# Side-chain replacements in a minibinder against a Rhabditida PH domain-containing protein

The target is a PH domain-containing protein from Rhabditida.

Target sequence: MLVNGRGLAQLCTDESYEAKLSGTLFLLQDGRWRSLHGILKANLLFLFNQPENVGVEAPCIILILEDCYMELCDDNATKRPYSFEVILKTTGRRFTFAADNFKSLERWISSLTVASLEYITITKQSFLEQLSGDEKKI

Starting binder sequence: MSKREREFREALRVAKELIEKKGMTYEEVVKKAQEALDNGEISDSARYYIQLFALQIANAEEMRRQ

Here is the predicted structure of the unmutated complex.
Amino acid sequence: MLVNGRGLAQLCTDESYEAKLSGTLFLLQDGRWRSLHGILKANLLFLFNQPENVGVEAPCIILILEDCYMELCDDNATKRPYSFEVILKTTGRRFTFAADNFKSLERWISSLTVASLEYITITKQSFLEQLSGDEKKI
Amino acid sequence: MSKREREFREALRVAKELIEKKGMTYEEVVKKAQEALDNGEISDSARYYIQLFALQIANAEEMRRQ
């Protein structure tokens, strides 16, 4: 179910929210790979048909990275390298993405994981404590 | 294939083995990766990738159980 996409889409152009990552991301849809422009802000992934649509058109898809998990895909299963899935537990929706090279895949996987960290309750505190506590010691 | 891509792919394989095959918890994998770094056995990038994938794999297992 689409939530108020207009209100969420306005966050994409809001200068008070710095994007964690933006760039090309491919989505598997109806047996075809659709090239999209992705913008990640906070725990929201905005997907536009083209980069020129930002601030002009509503995003075609908005993903709220809450109660979700990710899996890297076997190249044979998707017939495309650098692919991964995002699975939304609440709806069971499965989004199959691909990056166009390793650097892009690494950036998307890392950024999406960090963006969803506030909502991964079982491991959040442990992971954050490892990063913070060790960095403060001499 | 770059060194970093090799580390990324190896880290995924290692994290899957430790959690899915050997039944380690996320916290145990985090500790093991840090010890390997401290002992000079892996790079800091490898430690980071192992811990990143351990987090994702543990979260995925938890969500599939529910």

All structures here are predictions, and every binding outcome is computed from them rather than measured.

## Step 1. Positions 26, 55 and 59

Together, the binder replacements Tyr26Arg, Leu55Asp and Asn59Lys are predicted to improve binding. Position 26, in helix 2, gives up its packing against target Thr123. In helix 3, position 55 leaves target Thr123 and Phe127 and only grazes Leu117. Lys59 keeps the asparagine's hydrogen bond to the target's Cys68 backbone, trades packing on Ile120 for Tyr69, and gains a hydrogen bond to Ser116.

The binder shifts, bringing its Tyr48 against target Ser110. Lysine's longer reach may help, but no replacement can be credited alone. This design becomes the reference.

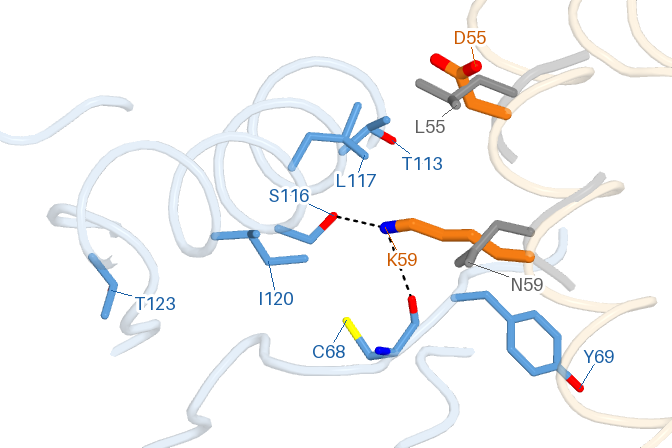
Asn59Lys and Leu55Asp near target Cys68, Tyr69, Ser116 and Leu117, with old side chains gray, new ones orange and target residues blue. Here and below, any dashes link polar atoms that lie close in one sampled model; some don't hold up in repeat predictions, and the text doesn't count them.

## Step 2. Position 5

Glu5Gly is computed to be strongly unfavorable. In the reference, Glu5 of helix 1 packs against target Phe102; the variant has no reliable placement. Glycine removes the carbon chain that covers the ring and also tends to weaken helices, so either effect could be responsible. The reference is kept.

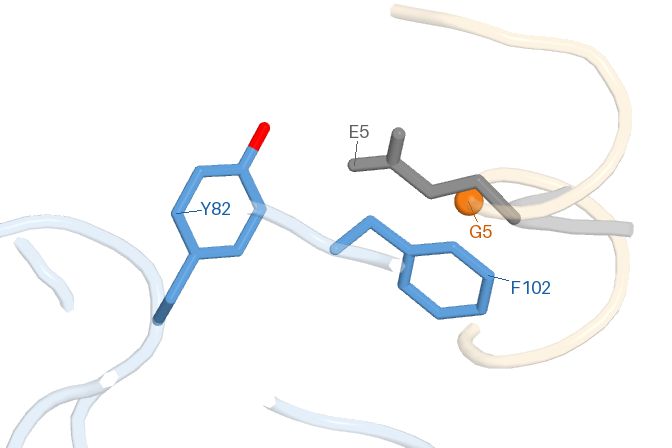
Glu5Gly overlaid on the reference pose, near target Tyr82 and Phe102.

## Step 3. Position 56

Gln56Ile is predicted to destabilize the complex greatly. Gln56, in helix 3, rests against target Tyr69 and Met70 and hydrogen-bonds to the Met70 backbone and Thr113. Isoleucine's side chain cannot form hydrogen bonds, which probably explains why no convincing complex emerges. Glutamine stays.

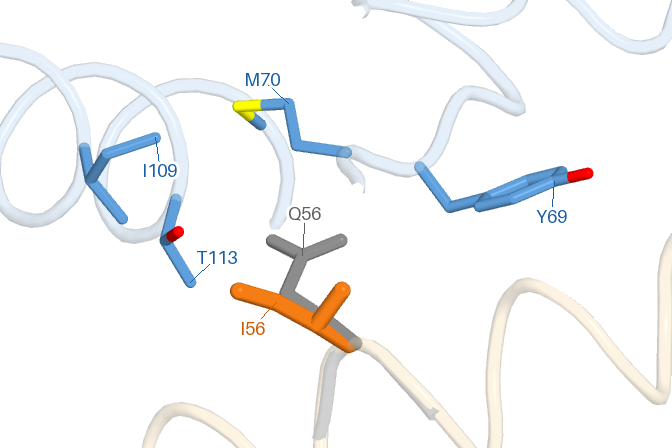
Gln56Ile overlaid on the reference pose, near target Tyr69, Met70 and Thr113.

## Step 4. Positions 4, 48 and 63

With Arg4Leu, Tyr48Phe and Met63Gln, the binder is much less likely to bind, by the model. In the reference, Arg4 brushes target Phe102, Tyr48 packs against and hydrogen-bonds to Ser110, and Met63 lies on Tyr69 and Lys89. The replacements remove a charge and a hydroxyl and make position 63 more polar. The resulting pose is too uncertain to separate their effects, and none is retained.

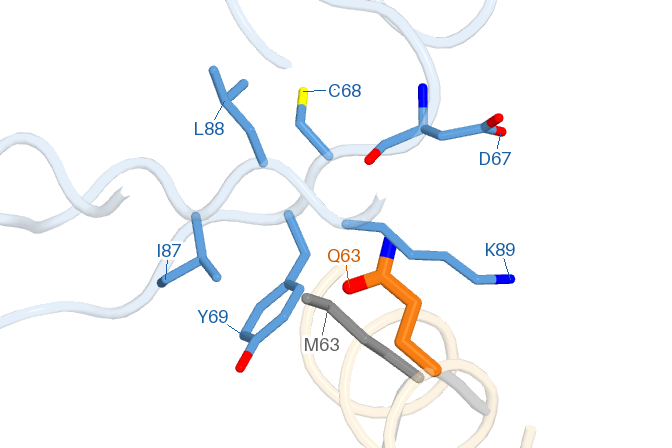
Met63Gln overlaid on the reference pose, near target Tyr69 and Lys89.

## Step 5. Position 52

Leu52Lys is predicted to impair binding severely. Leu52 sits in helix 3 against Ile109, Ser110 and Thr113 of a target helix. Burying a charge on this uncharged patch is probably costly, and the variant finds no dependable pose. The reference stands.

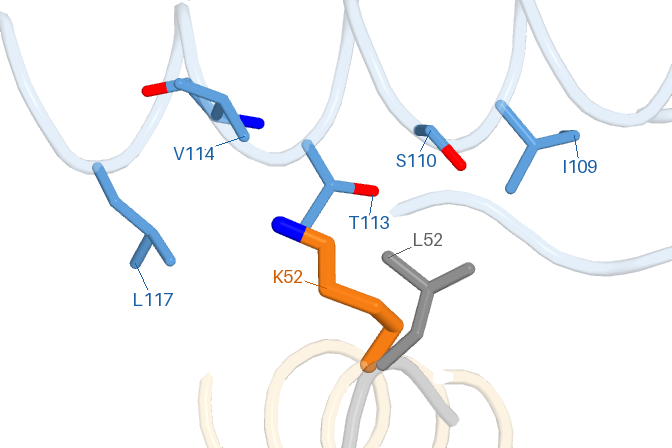
Leu52Lys overlaid on the reference pose, near target Ile109, Ser110 and Thr113.

## Step 6. Positions 5, 49, 59 and 63

The combination of Glu5Val, Tyr49Leu, Lys59Tyr and Met63Glu is computed to be highly unfavorable. Leucine lacks the hydroxyl with which Tyr49 bonds to target Glu106, and tyrosine lacks the flexible amine that Lys59 offers to Cys68 and Ser116. The side chains facing target Phe102 and Tyr69 change too. Any of these could account for the uncertain placement, and all are discarded.

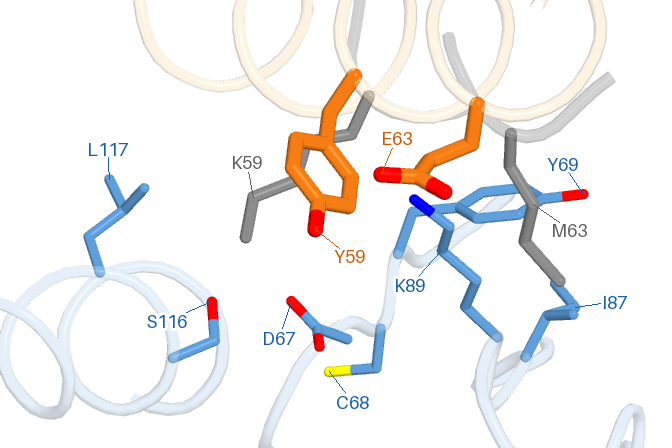
Lys59Tyr and Met63Glu overlaid on the reference pose, near target Cys68, Tyr69, Lys89 and Ser116.

## Step 7. Position 5

Glu5Lys makes the design far less likely to bind, by the model, and leaves its position on the target unresolved. Lysine suits helices and has a carbon chain that could cover target Phe102, so packing alone does not explain the result. Glutamate's negative charge may matter, and the reference keeps it.

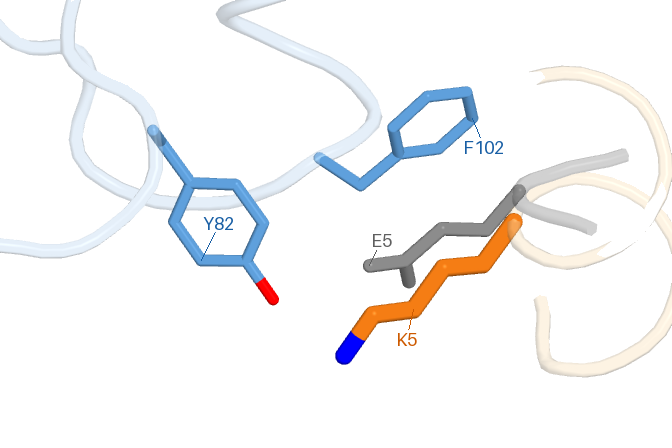
Glu5Lys overlaid on the reference pose, near target Tyr82 and Phe102.

## Step 8. Position 52

Leu52Gln is predicted to destabilize the complex markedly. Glutamine puts a polar amide where leucine meets target Ile109, Ser110 and Thr113, and no trustworthy pose results. Taken with step 5, this suggests that the patch disfavors polar groups even when they are neutral. The replacement is dropped.

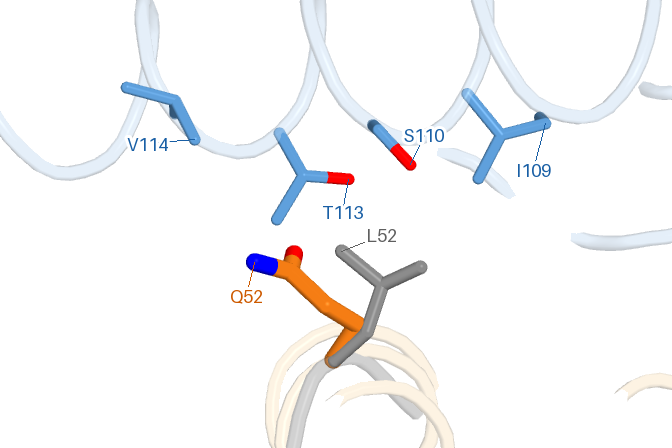
Leu52Gln near target Ile109, Ser110, Thr113 and Val114.

## Step 9. Positions 5, 8 and 9

Glu5Val, Phe8His and Arg9Phe, all in helix 1, are together predicted to impair binding sharply. In the reference, Phe8 nestles among target Leu72, Phe102, Leu105 and Glu106, while Arg9 only skims Tyr82. A smaller, more polar histidine plausibly fits this largely hydrophobic pocket poorly. However, Glu5 and Arg9 are lost too, and the variant's pose is unreliable, so the cause stays open. The reference is unchanged.

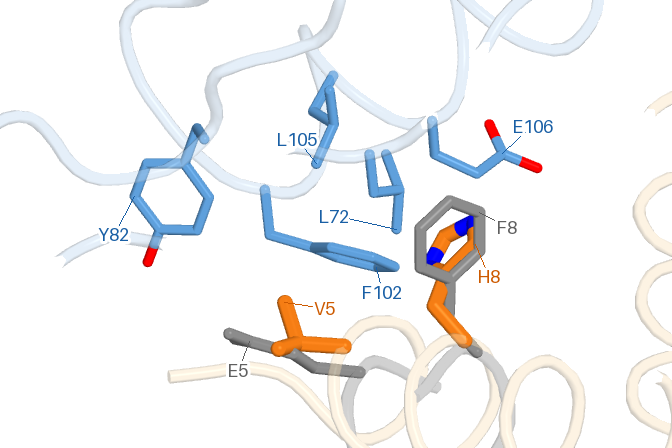
Phe8His and Glu5Val overlaid on the reference pose, near target Leu72, Phe102, Leu105 and Glu106.

## Step 10. Positions 48, 52, 59 and 64

A variant carrying Tyr48Glu, Leu52Met, Lys59Arg and Arg64Tyr is much less likely to bind, by the model. Tyrosine cannot reproduce the salt bridge between Arg64 and target Glu71. The other replacements alter side chains facing target Ser110, Thr113 and Cys68. Without a credible pose, their contributions cannot be told apart, and the variant is set aside.

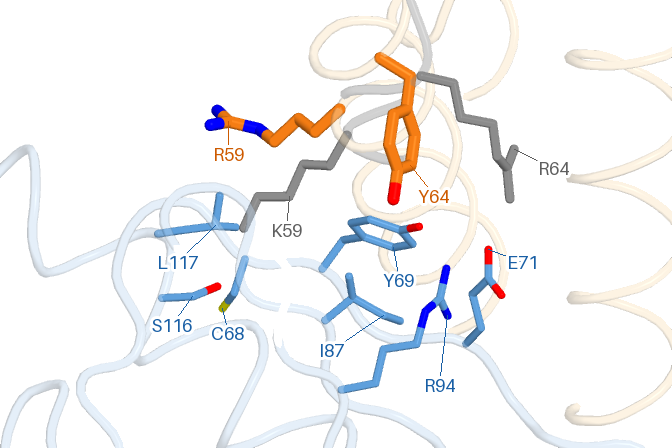
Arg64Tyr and Lys59Arg overlaid on the reference pose, near target Cys68, Tyr69, Glu71 and Ser116.

## Step 11. Position 9

Arg9Glu is computed to be very unfavorable. Arg9 makes only glancing contact with target Tyr82, which does not explain why the variant cannot be placed reliably. Reversing the charge might disturb helix 1 or longer-range electrostatics. Arginine remains.

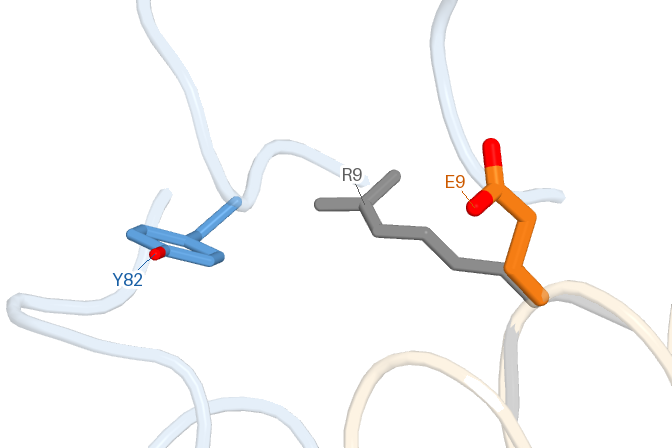
Arg9Glu overlaid on the reference pose, near target Tyr82.

## Step 12. Position 55

Asp55Tyr is predicted to stabilize the complex. Where aspartate hardly reaches target Leu117, tyrosine packs against both Leu117 and Thr113. Meanwhile, binder Lys59 exchanges its hydrogen bonds to target Cys68 and Ser116 for a salt bridge with Asp67. The gain probably comes from covering a nonpolar surface with a broad ring in place of a short, charged group. This variant is the new reference.

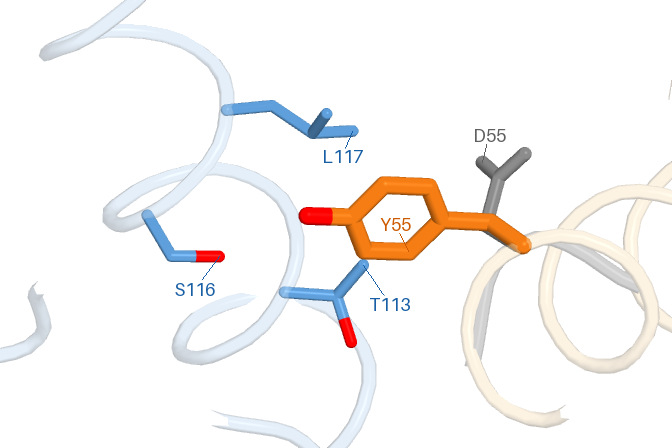
Asp55Tyr near target Thr113, Ser116 and Leu117.

## Step 13. Positions 52, 55 and 56

Leu52Phe, Tyr55Asn and Gln56Leu are jointly predicted to impair binding greatly. They add bulk beside target Ser110 and Thr113, remove the ring from Leu117, and eliminate the side-chain hydrogen bonds to Met70 and Thr113. The loss of a settled pose agrees with steps 3 and 12, although no single cause is isolated. The reference holds.

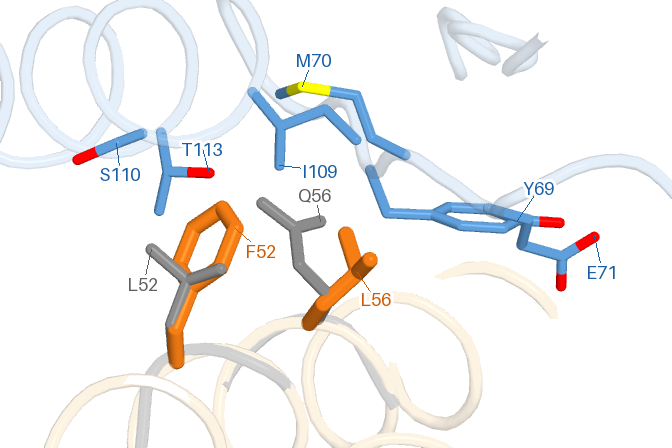
Gln56Leu and Leu52Phe overlaid on the reference pose, near target Met70, Ser110 and Thr113.

## Step 14. Positions 5, 52 and 56

Combining Glu5Leu, Leu52Val and Gln56Pro is predicted to destabilize the complex severely. Proline cannot supply glutamine's bonds to target Met70 and Thr113 and may kink helix 3. Valine shortens the side chain facing Ser110 and Thr113, and leucine removes the charge beside Phe102. Each could contribute to the indeterminate pose, and none is carried forward.

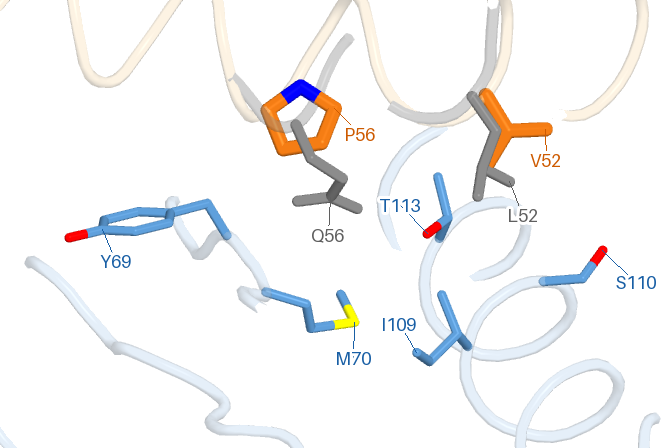
Gln56Pro and Leu52Val overlaid on the reference pose, near target Met70, Ser110 and Thr113.

## Step 15. Positions 48, 49 and 56

The set Tyr48Asp, Tyr49Ala and Gln56Arg is computed to be strongly unfavorable. It removes the tyrosines that hydrogen-bond to target Ser110 and Glu106. Arginine can donate hydrogen bonds, but its length and charge may not suit glutamine's place between target Met70 and Thr113. No firm pose is available to distinguish these explanations, so the reference continues as before.

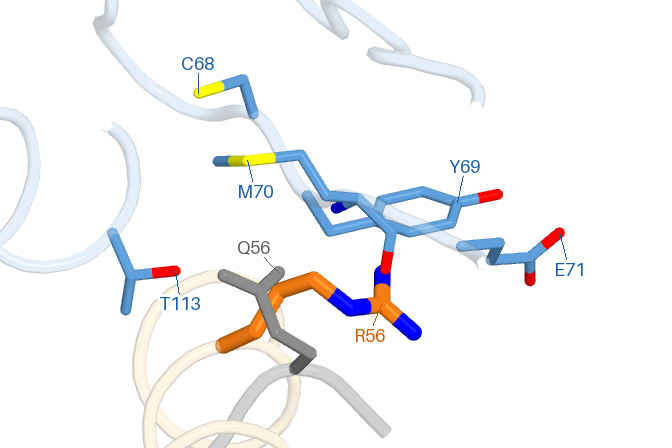
Gln56Arg overlaid on the reference pose, near target Tyr69, Met70 and Thr113.

## Step 16. Position 48

Tyr48Phe is computed to be roughly neutral. The hydrogen bond to target Ser110 disappears, but the phenylalanine ring packs against the same residue. The hydroxyl therefore seems dispensable here, which points to the other replacements as likelier causes of the loss in step 4. The reference retains tyrosine.

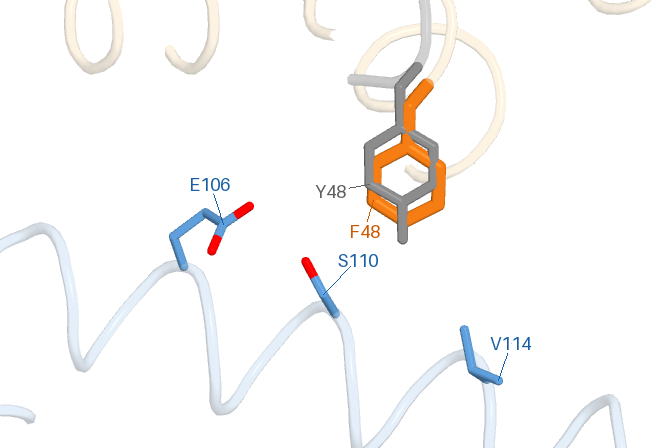
Tyr48Phe near target Glu106, Ser110 and Val114.

## Step 17. Positions 12, 44, 52 and 63

With Leu12His, Asp44Glu, Leu52Ile and Met63Ala, the design is more likely to bind, by the model. His12, in helix 1, preserves packing on target Leu72, and position 44 still makes no lasting contact. Ile52 keeps target Thr113 but leaves Ser110, while the smaller Ala63 keeps Tyr69 and Lys89 but leaves Asp67 and Cys68.

The binder shifts so that its Phe8 also reaches target Ile109. Binder Lys59 loses its salt bridge to target Asp67, and binder Gln66 leaves Lys89. Closer seating may explain the gain, but it cannot be assigned to one replacement. All are adopted.

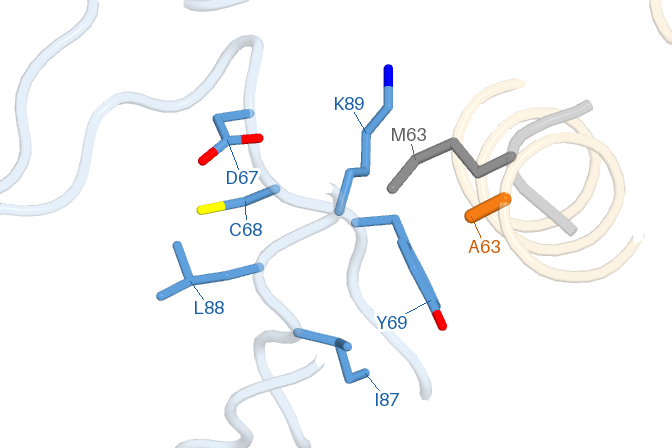
Met63Ala near target Asp67, Cys68, Tyr69 and Lys89.

## What the target wants from a binder

The step 17 design is the best overall, with a confidently modeled interface and far better predicted binding than the start. It differs from that sequence by Leu12His, Tyr26Arg, Asp44Glu, Leu52Ile, Leu55Tyr, Asn59Lys and Met63Ala.

Final binder sequence: MSKREREFREAHRVAKELIEKKGMTREEVVKKAQEALDNGEISESARYYIQIFAYQIAKAEEARRQ

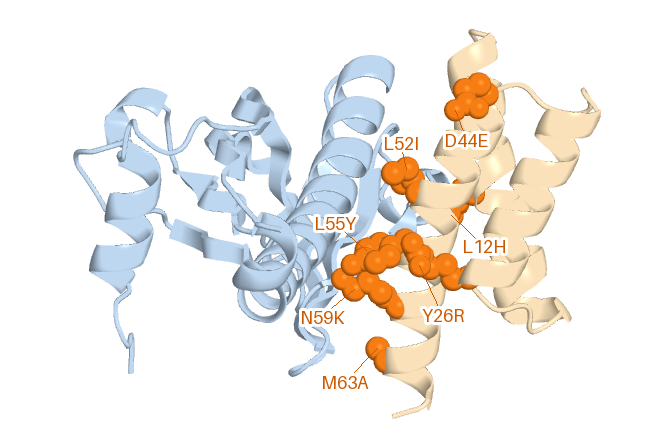
The final complex, with the target pale blue, the binder pale orange and side chains that differ from the start as orange spheres.

The predictions favor a hydrophobic center on binder helices 1 and 3. Phe8 fills the pocket around target Leu72, Phe102, Leu105 and Ile109, with Phe53 also covering Leu72. Position 52 suits leucine or isoleucine against target Thr113, and position 55 favors tyrosine over aspartate against Leu117. Either tyrosine or phenylalanine serves at 48, and alanine is enough at 63.

Among polar contacts, the clearest predicted preference is for Gln56, linking the target's Met70 backbone and Thr113. The favored design also pairs Tyr49 with target Glu106, Lys59 with the Leu65 and Cys68 backbone, and Arg64 with Glu71, although these binder residues are never changed singly.

The predictions argue against lysine or glutamine at 52, isoleucine at 56, glycine or lysine at 5, and glutamate at 9. Glu5 and Arg9 appear worth keeping despite their modest contacts.